A binder for this site on DNA polymerase-3 subunit beta from Streptomycetaceae has to satisfy a mixed surface, where the polar backbone of a β-strand runs beside nonpolar side chains and positively charged arginines. Hydrogen bonding, burial and charge must all be accommodated by a minibinder of 70 residues. All structures and binding effects described here are predicted by computation, and none has been measured in the laboratory.

Target sequence: MKLRLPVQHMTAAVTHTARAIAARPVVPVMAGILIRTAPDGLHLAACDYEVYATDRVNAEIVDDGRILVPGRLLHDICGRLPKGADVDLEADDTRLTLTCRAARFTLPLLPVDEYPSLPALPPAVATVNGESWAEAVAQVAFTASTEATLPVLSGVRVTLNGDQLAMVATNRYRIGHRTLTVHPATGREHPEPLEALIPAKVFGDLARAYDTDRPLTLHHGNDLWGWSSTDSTFMTRTLAGEFPNAIAMVPPADGTVSAPAAELTATVQRVATANTPVLLTVDRSLLRIEAGSGDDARGRDLVEVTVDGLPDGYQIAFNPGFLSEGIKACGATEVVLHLGDRHKPATITARTSSNDLDIAEQPYRYVVMPVRLSGS

Starting binder sequence: MKRIKKLTYKEFKELKGKNFFPLVAEEFENDDGTTTYRALLDNGDDPDEIIQISFDDEEEYEEFLDEYFR

Folding the sequences together gives this model.
Amino acid sequence: MKLRLPVQHMTAAVTHTARAIAARPVVPVMAGILIRTAPDGLHLAACDYEVYATDRVNAEIVDDGRILVPGRLLHDICGRLPKGADVDLEADDTRLTLTCRAARFTLPLLPVDEYPSLPALPPAVATVNGESWAEAVAQVAFTASTEATLPVLSGVRVTLNGDQLAMVATNRYRIGHRTLTVHPATGREHPEPLEALIPAKVFGDLARAYDTDRPLTLHHGNDLWGWSSTDSTFMTRTLAGEFPNAIAMVPPADGTVSAPAAELTATVQRVATANTPVLLTVDRSLLRIEAGSGDDARGRDLVEVTVDGLPDGYQIAFNPGFLSEGIKACGATEVVLHLGDRHKPATITARTSSNDLDIAEQPYRYVVMPVRLSGS
Amino acid sequence: MKRIKKLTYKEFKELKGKNFFPLVAEEFENDDGTTTYRALLDNGDDPDEIIQISFDDEEEYEEFLDEYFR
Repeated sequence: MKLRLPVQHMTAAVTHTARAIAARPVVPVMAGILIRTAPDGLHLAACDYEVYATDRVNAEIVDDGRILVPGRLLHDICGRLPKGADVDLEADDTRLTLTCRAARFTLPLLPVDEYPSLPALPPAVATVNGESWAEAVAQVAFTASTEATLPVLSGVRVTLNGDQLAMVATNRYRIGHRTLTVHPATGREHPEPLEALIPAKVFGDLARAYDTDRPLTLHHGNDLWGWSSTDSTFMTRTLAGEFPNAIAMVPPADGTVSAPAAELTATVQRVATANTPVLLTVDRSLLRIEAGSGDDARGRDLVEVTVDGLPDGYQIAFNPGFLSEGIKACGATEVVLHLGDRHKPATITARTSSNDLDIAEQPYRYVVMPVRLSGS
Repeated sequence: MKRIKKLTYKEFKELKGKNFFPLVAEEFENDDGTTTYRALLDNGDDPDEIIQISFDDEEEYEEFLDEYFR
């Protein structure tokens, strides 16, 4: 194999495909990036049996070949090459040599015949703005469970009905729910919603790769979910099992508290101590935030708020981490806490300049379970 | 983070228990026009150690490549 391409093109392709390499590969060949020549250019691929990444780049190909290269070493070398240069790749049966200006690197090859075949990219189902996708993923994926006992809760449930895409994740204590308007693929009309359960870790890890103003194509079929942009692809195996309809279990609120997001977050964090719930008390135009450890109350602070439909002395308690994370995830200067029964889930939404929408019409909803306090 | 043990090629050749796996071999031109020859290896007997070899000249470097990258 013998070829030449710009350093920046190879670096981008290696960076992209290396994302599919596990931190602790199951066997030595799974640490590799497959590199092969074809009539249309240079193809790169990597996987860990659950996630698959591919890319195609233009290259000046002198001699054809197919090699398996240690992926992290190749990625590290790419980071050391001058970006305005070309790199020459030359391989025999046992080694790859990279030459860039006066620099020369020699790597051992992995046994390419032991590398698995990758699945085909499933059909396109929709297109969405990459920046909008990345925002939505950041608002939802973190709410998934990291506990091994309930695998279905380690995923993000994605549904597509017409031009409406919904994402939901939960760990039983909080729920992130986001909707997006997407462009359906040509001829995609279904009497029922398309549904997939996607590993939340894969979702979160890929968010930065697609945080651009370029279109992102979504793919689904054969228990795979995929993303593509230009010549790059990612795919993941979907999770099996029934995802709960957790959002339908949220009761109507009795009233609202509107607060500055940054001030409310800072106040919760300032008052909170480890493993201690925060108690919120409505007092006219003030929200009192209290926490205690070993005493009835240890920390106390106030936030100026707008209250509607809640009596003075109304109280509800939350885990401060879940509360703060939900407020931040709204991504707004003001948030609205939709509150009711102090033992039932509460909803947090962004307050926007466009109007107060019904909760069901909000593009992002964060739902959090209240905590029961001893002696309260 | 693995620790790096720096050796000359002569010191490396004198080690017992040759359970080393090559990672990368590199040559590059320094600012003063001299050439640096260097290699990194995993130590199969100590998973927390990387061996870094420096070479006095191209002849030593090519000898290493012929043995460890064949």

In the starting model, the binder's second strand pairs with a target strand, with backbone hydrogen bonds from A25 to target T106 and from E27 to target R104. Binder V24 rests against target F105 and L107, while L65 and F69 reach the site from near the binder's C-terminus. Each design is made from, and compared with, the parent sequence, meaning the best one so far. Replacements always refer to the binder.

The E27D design has been assessed against the parent sequence, and its predicted binding is about equivalent. Both glutamate and aspartate at this second-strand position make the backbone hydrogen bond to target R104 and lie against that residue. The shorter aspartate also forms a salt bridge with it. The added pairing brings no evident benefit, perhaps because exposed charges are already well solvated by water. E27 is retained.

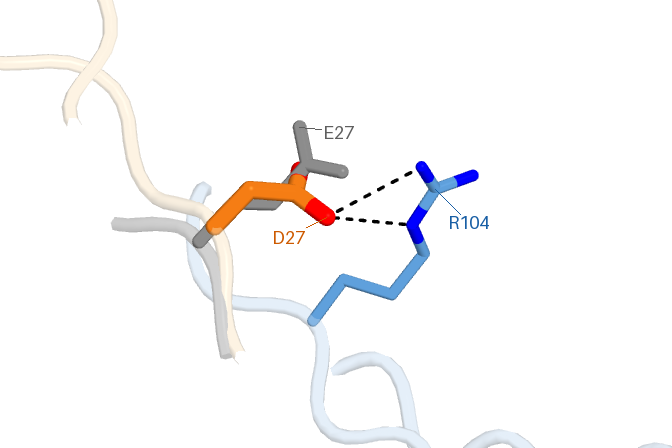
E27D beside target R104, with the old side chain in gray, the new one in orange and target residues in blue. Dashes in these pictures mark polar contacts in a single prediction; the text goes by what most predictions agree on, which may be fewer bonds.

Following E26F/L65K, the binder is expected to bind about as strongly as before. Phenylalanine at position 26 preserves the contact with target F105 but gives up the glutamate's salt bridge to target R80. In the second helix, L65 rests on target T106, whereas lysine only grazes T106 and R95. Target L73 exchanges binder L23 for V24 as its partner, binder F28 leaves target A103, and binder R38 is no longer close to the like charge of R80. Gains and losses may cancel, and the parent sequence stands.

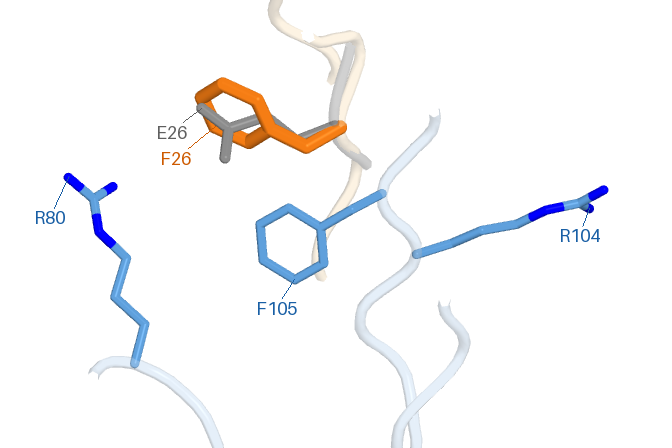
The E26F replacement with target R80, R104 and F105.

Following L65R, the modelled complex shows severely impaired binding. Leucine supplies a nonpolar contact with target T106, but the arginine design has no reliable placement from which to read new contacts. Repulsion from nearby target R95 is conceivable, yet the equally positive lysine is tolerated alongside E26F, so charge alone is an insufficient explanation. The replacement is discarded.

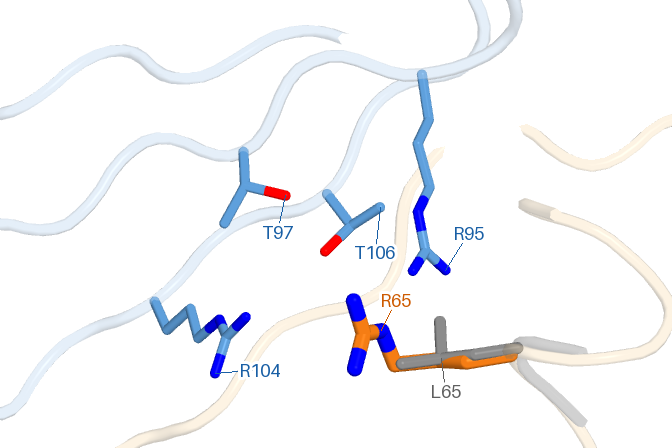
L65R with target R95, T97, R104 and T106.

The E29W design, modelled with the target, appears to be a much weaker binder. E29 lies further along the pairing strand and only brushes A102 in a target loop. With tryptophan there, the binder's position becomes uncertain. A large, rigid ring may be hard to fit beside this loop, although no modelled contact confirms that. The parent sequence is unchanged.

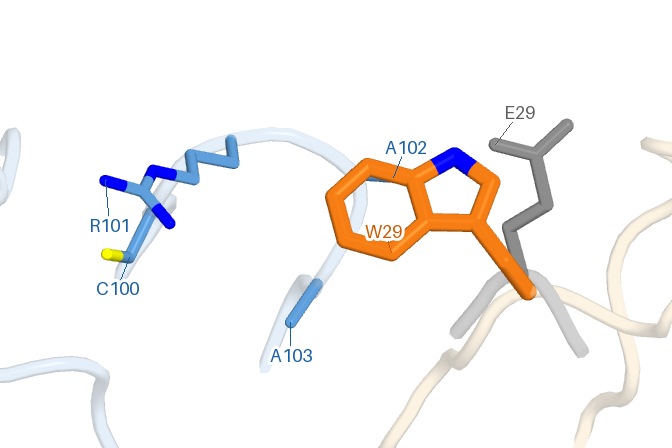
E29W beside target C100, R101, A102 and A103.

Predicted affinity after R38F/F69Y is sharply reduced. In the parent sequence, R38 on the third strand sits near target R80, a potentially repulsive arrangement. F69, in the terminal loop, lies against target R95, T106, L107 and P108 and makes a backbone hydrogen bond to target T94. The new design yields no dependable complex. Tyrosine's hydroxyl could be costly to bury, or an aromatic ring could be unsuitable at position 38, and the two effects cannot be separated. Neither replacement is kept.

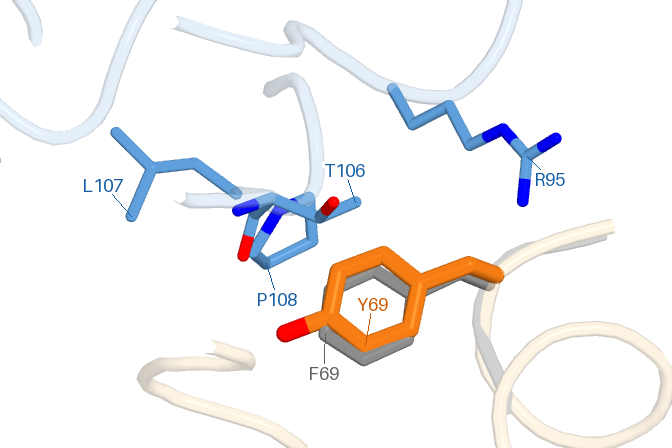
The F69Y replacement with target R95, T106, L107 and P108.

In the E29D/R38A design, computed recognition of the target is far poorer than in the parent sequence. Aspartate shortens the acidic side chain near target A102, and alanine removes the positive charge near target R80, but no well-defined binding arrangement results. Removing that charge is evidently not enough in this combination. Alanine's low preference for β-strands may contribute, and both replacements are dropped.

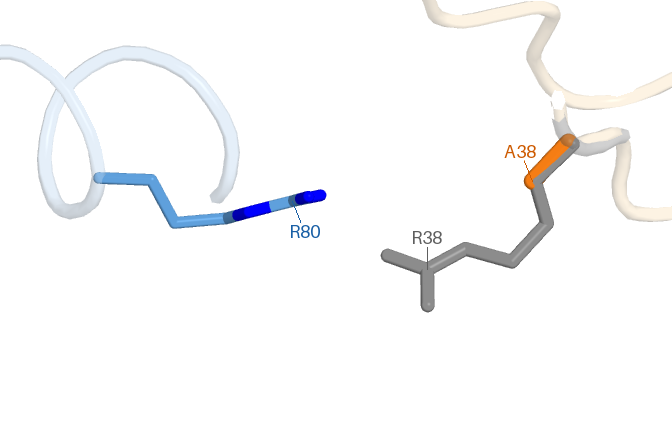
The R38A replacement with target R80.

The E29R/R38I design is judged better than the parent sequence in predicted binding. Where E29 only skims target A102, R29 makes a backbone hydrogen bond with it, extending the strand pairing, and neighbouring binder F28 now also rests on A102. I38 has no persistent target contact, but it removes the like charge near target R80, and its β-branched side chain generally suits a strand. Because the new bond involves the backbone, any contribution from the arginine side chain is probably indirect. The credit belongs to the pair, which is carried forward in the new parent sequence.

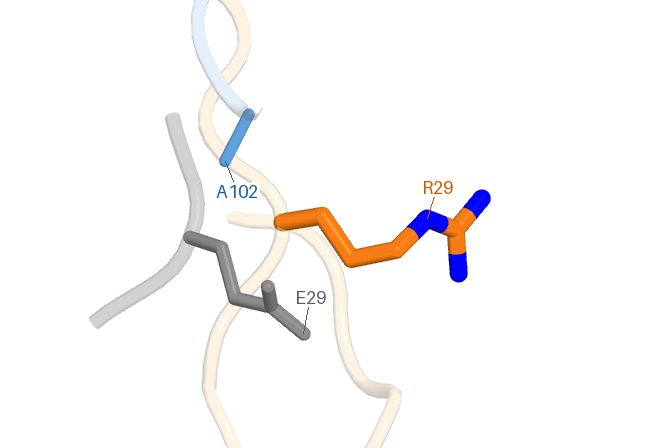
The E29R replacement with target A102.

Following L65P, the binder is predicted to bind much more weakly. In the current parent sequence, L65 makes only glancing contact with target R95, so there is little direct interaction to lose, yet the proline design cannot be placed with confidence. Proline lacks the amide hydrogen needed within a helix and may distort the segment leading to binder F69. L65 stays.

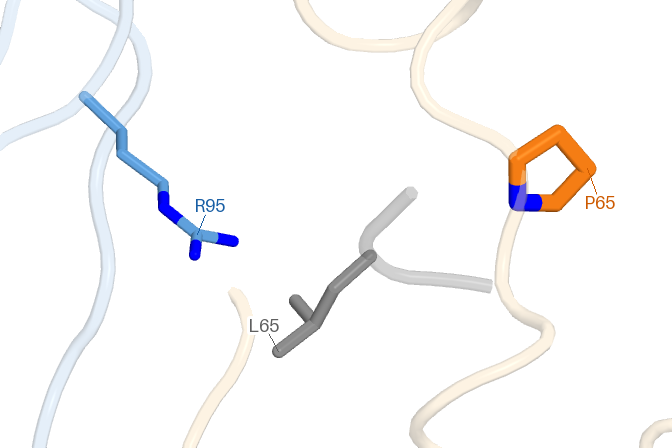
L65P with target R95.

Following R29L/F69H, the complex shows greatly impaired binding in the prediction, and no trustworthy arrangement emerges. Leucine could in principle keep the backbone bond that R29 makes to target A102. Histidine is smaller and more polar than phenylalanine, and may be a poor substitute against target T106, L107 and P108. Either replacement could be responsible, and neither is adopted.

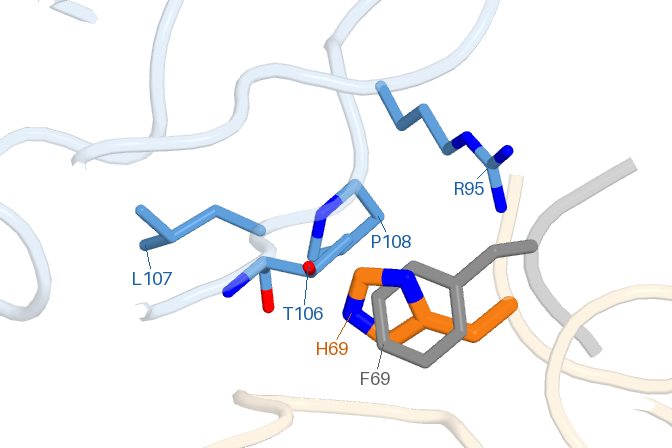
The F69H replacement with target R95, T106, L107 and P108.

The L65Q design is, by the modelling, seemingly a far weaker binder. Glutamine is neutral and compatible with helices, but its design has no convincing position on the target, and losing leucine's faint contact with target R95 hardly explains this. Leucine may help to pack the binder's own helix, although the tolerance of lysine alongside E26F shows that any such requirement is not absolute. The parent sequence keeps L65.

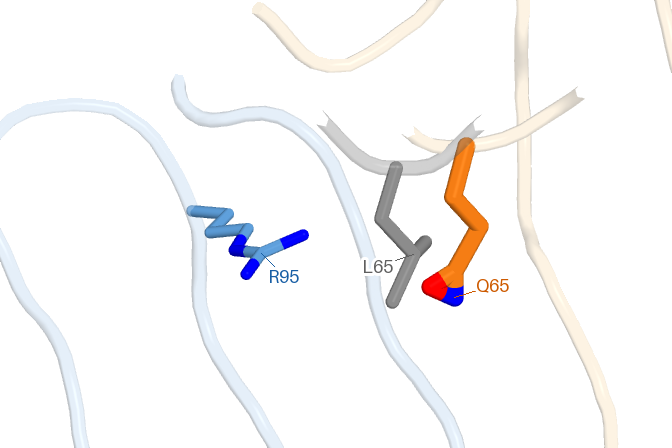
L65Q with target R95.

Affinity for the target after L23K/E26G is predicted to improve. On the second strand, L23 leans on L73 in a target helix, whereas K23 only brushes target L73, L107 and P108. Glycine surrenders the salt bridge to target R80 and the packing on F105, leaving slight contact with target R104 and F105. Binder F28 shifts from target A102 to F105, possibly using the vacated space. These mostly lighter contacts do not readily explain the gain, which cannot be assigned to either replacement alone. Both enter the parent sequence.

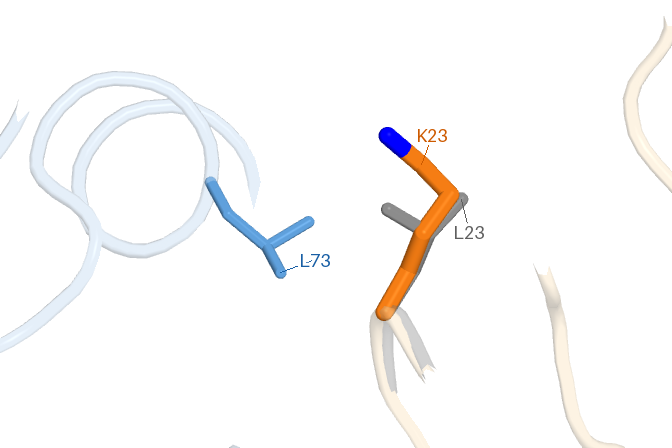
The L23K replacement with target L73.

In the R29K/F69L design, modelled recognition of the target falls far below that of the parent sequence. R29 here both bonds to the backbone of target A102 and lies against it, while F69 covers target R95, T106, L107 and P108. Lysine preserves the charge and leucine the nonpolar character, but the complex is no longer reliably defined. Shape may therefore matter at one or both positions, since neither the guanidinium group nor the flat ring survives. The pair is rejected.

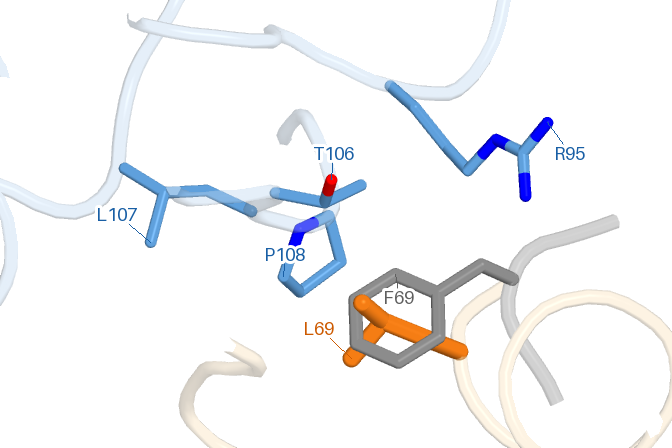
The F69L replacement with target R95, T106, L107 and P108.

The G26I design has been compared with the parent sequence, and its computed binding is better. Glycine hardly reaches target R104 and F105, while isoleucine settles against F105, and binder F28 returns from F105 to target A102. This single replacement isolates the advantage of isoleucine over glycine. It probably reflects nonpolar burial against the aromatic ring, together with a firmer strand. G26I is carried forward.

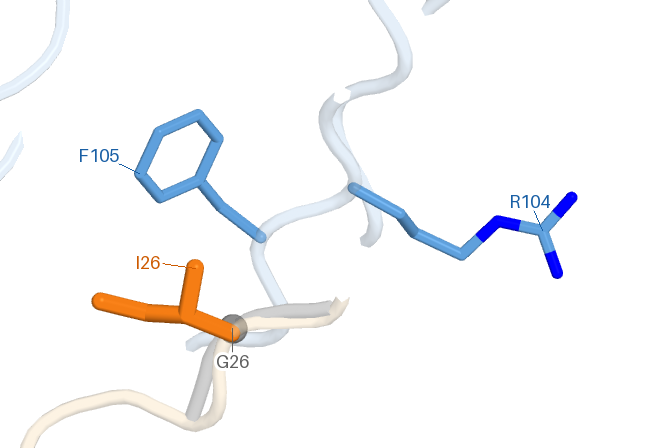
G26I with target R104 and F105.

This design is the best overall and differs from the start by L23K/E26I/E29R/R38I. Its predicted binding is far better than that of the starting sequence, and its interface is modelled with confidence.

Final binder sequence: MKRIKKLTYKEFKELKGKNFFPKVAIEFRNDDGTTTYIALLDNGDDPDEIIQISFDDEEEYEEFLDEYFR

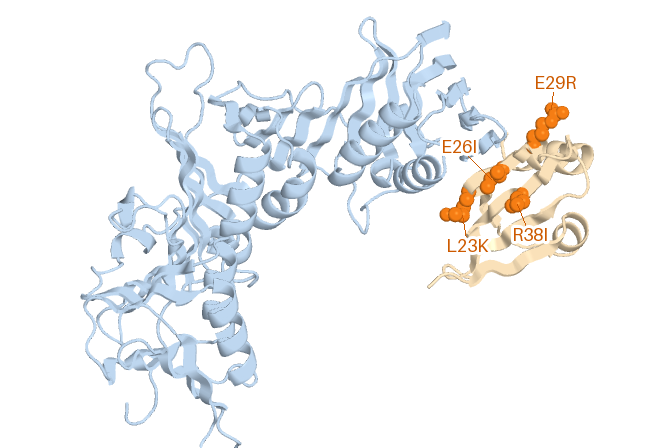
The whole final complex, with the target in pale blue, the binder in pale orange and side chains that differ from the start as orange spheres.

For this target, the predictions favor a paired strand whose backbone bonds run from binder A25, E27 and R29 to target T106, R104 and A102, respectively. Nonpolar side chains accompany it, with V24 against target L73, F105 and L107, I26 against F105, and F28 against A102 and A103. Position 27 accepts either acidic residue, and salt bridges to target R80 or R104 appear dispensable. Arginine at 29 is favored together with isoleucine at 38, and lysine at 23 is compatible with the interface. Phenylalanine is the safest choice at 69, against target T106, L107 and P108, although its unsuccessful substitutes are each tested only with a second replacement. The predictions argue for keeping leucine at 65 and avoiding arginine, proline or glutamine there, for avoiding tryptophan at 29, and against leaving glycine at 26, where isoleucine can reach target F105.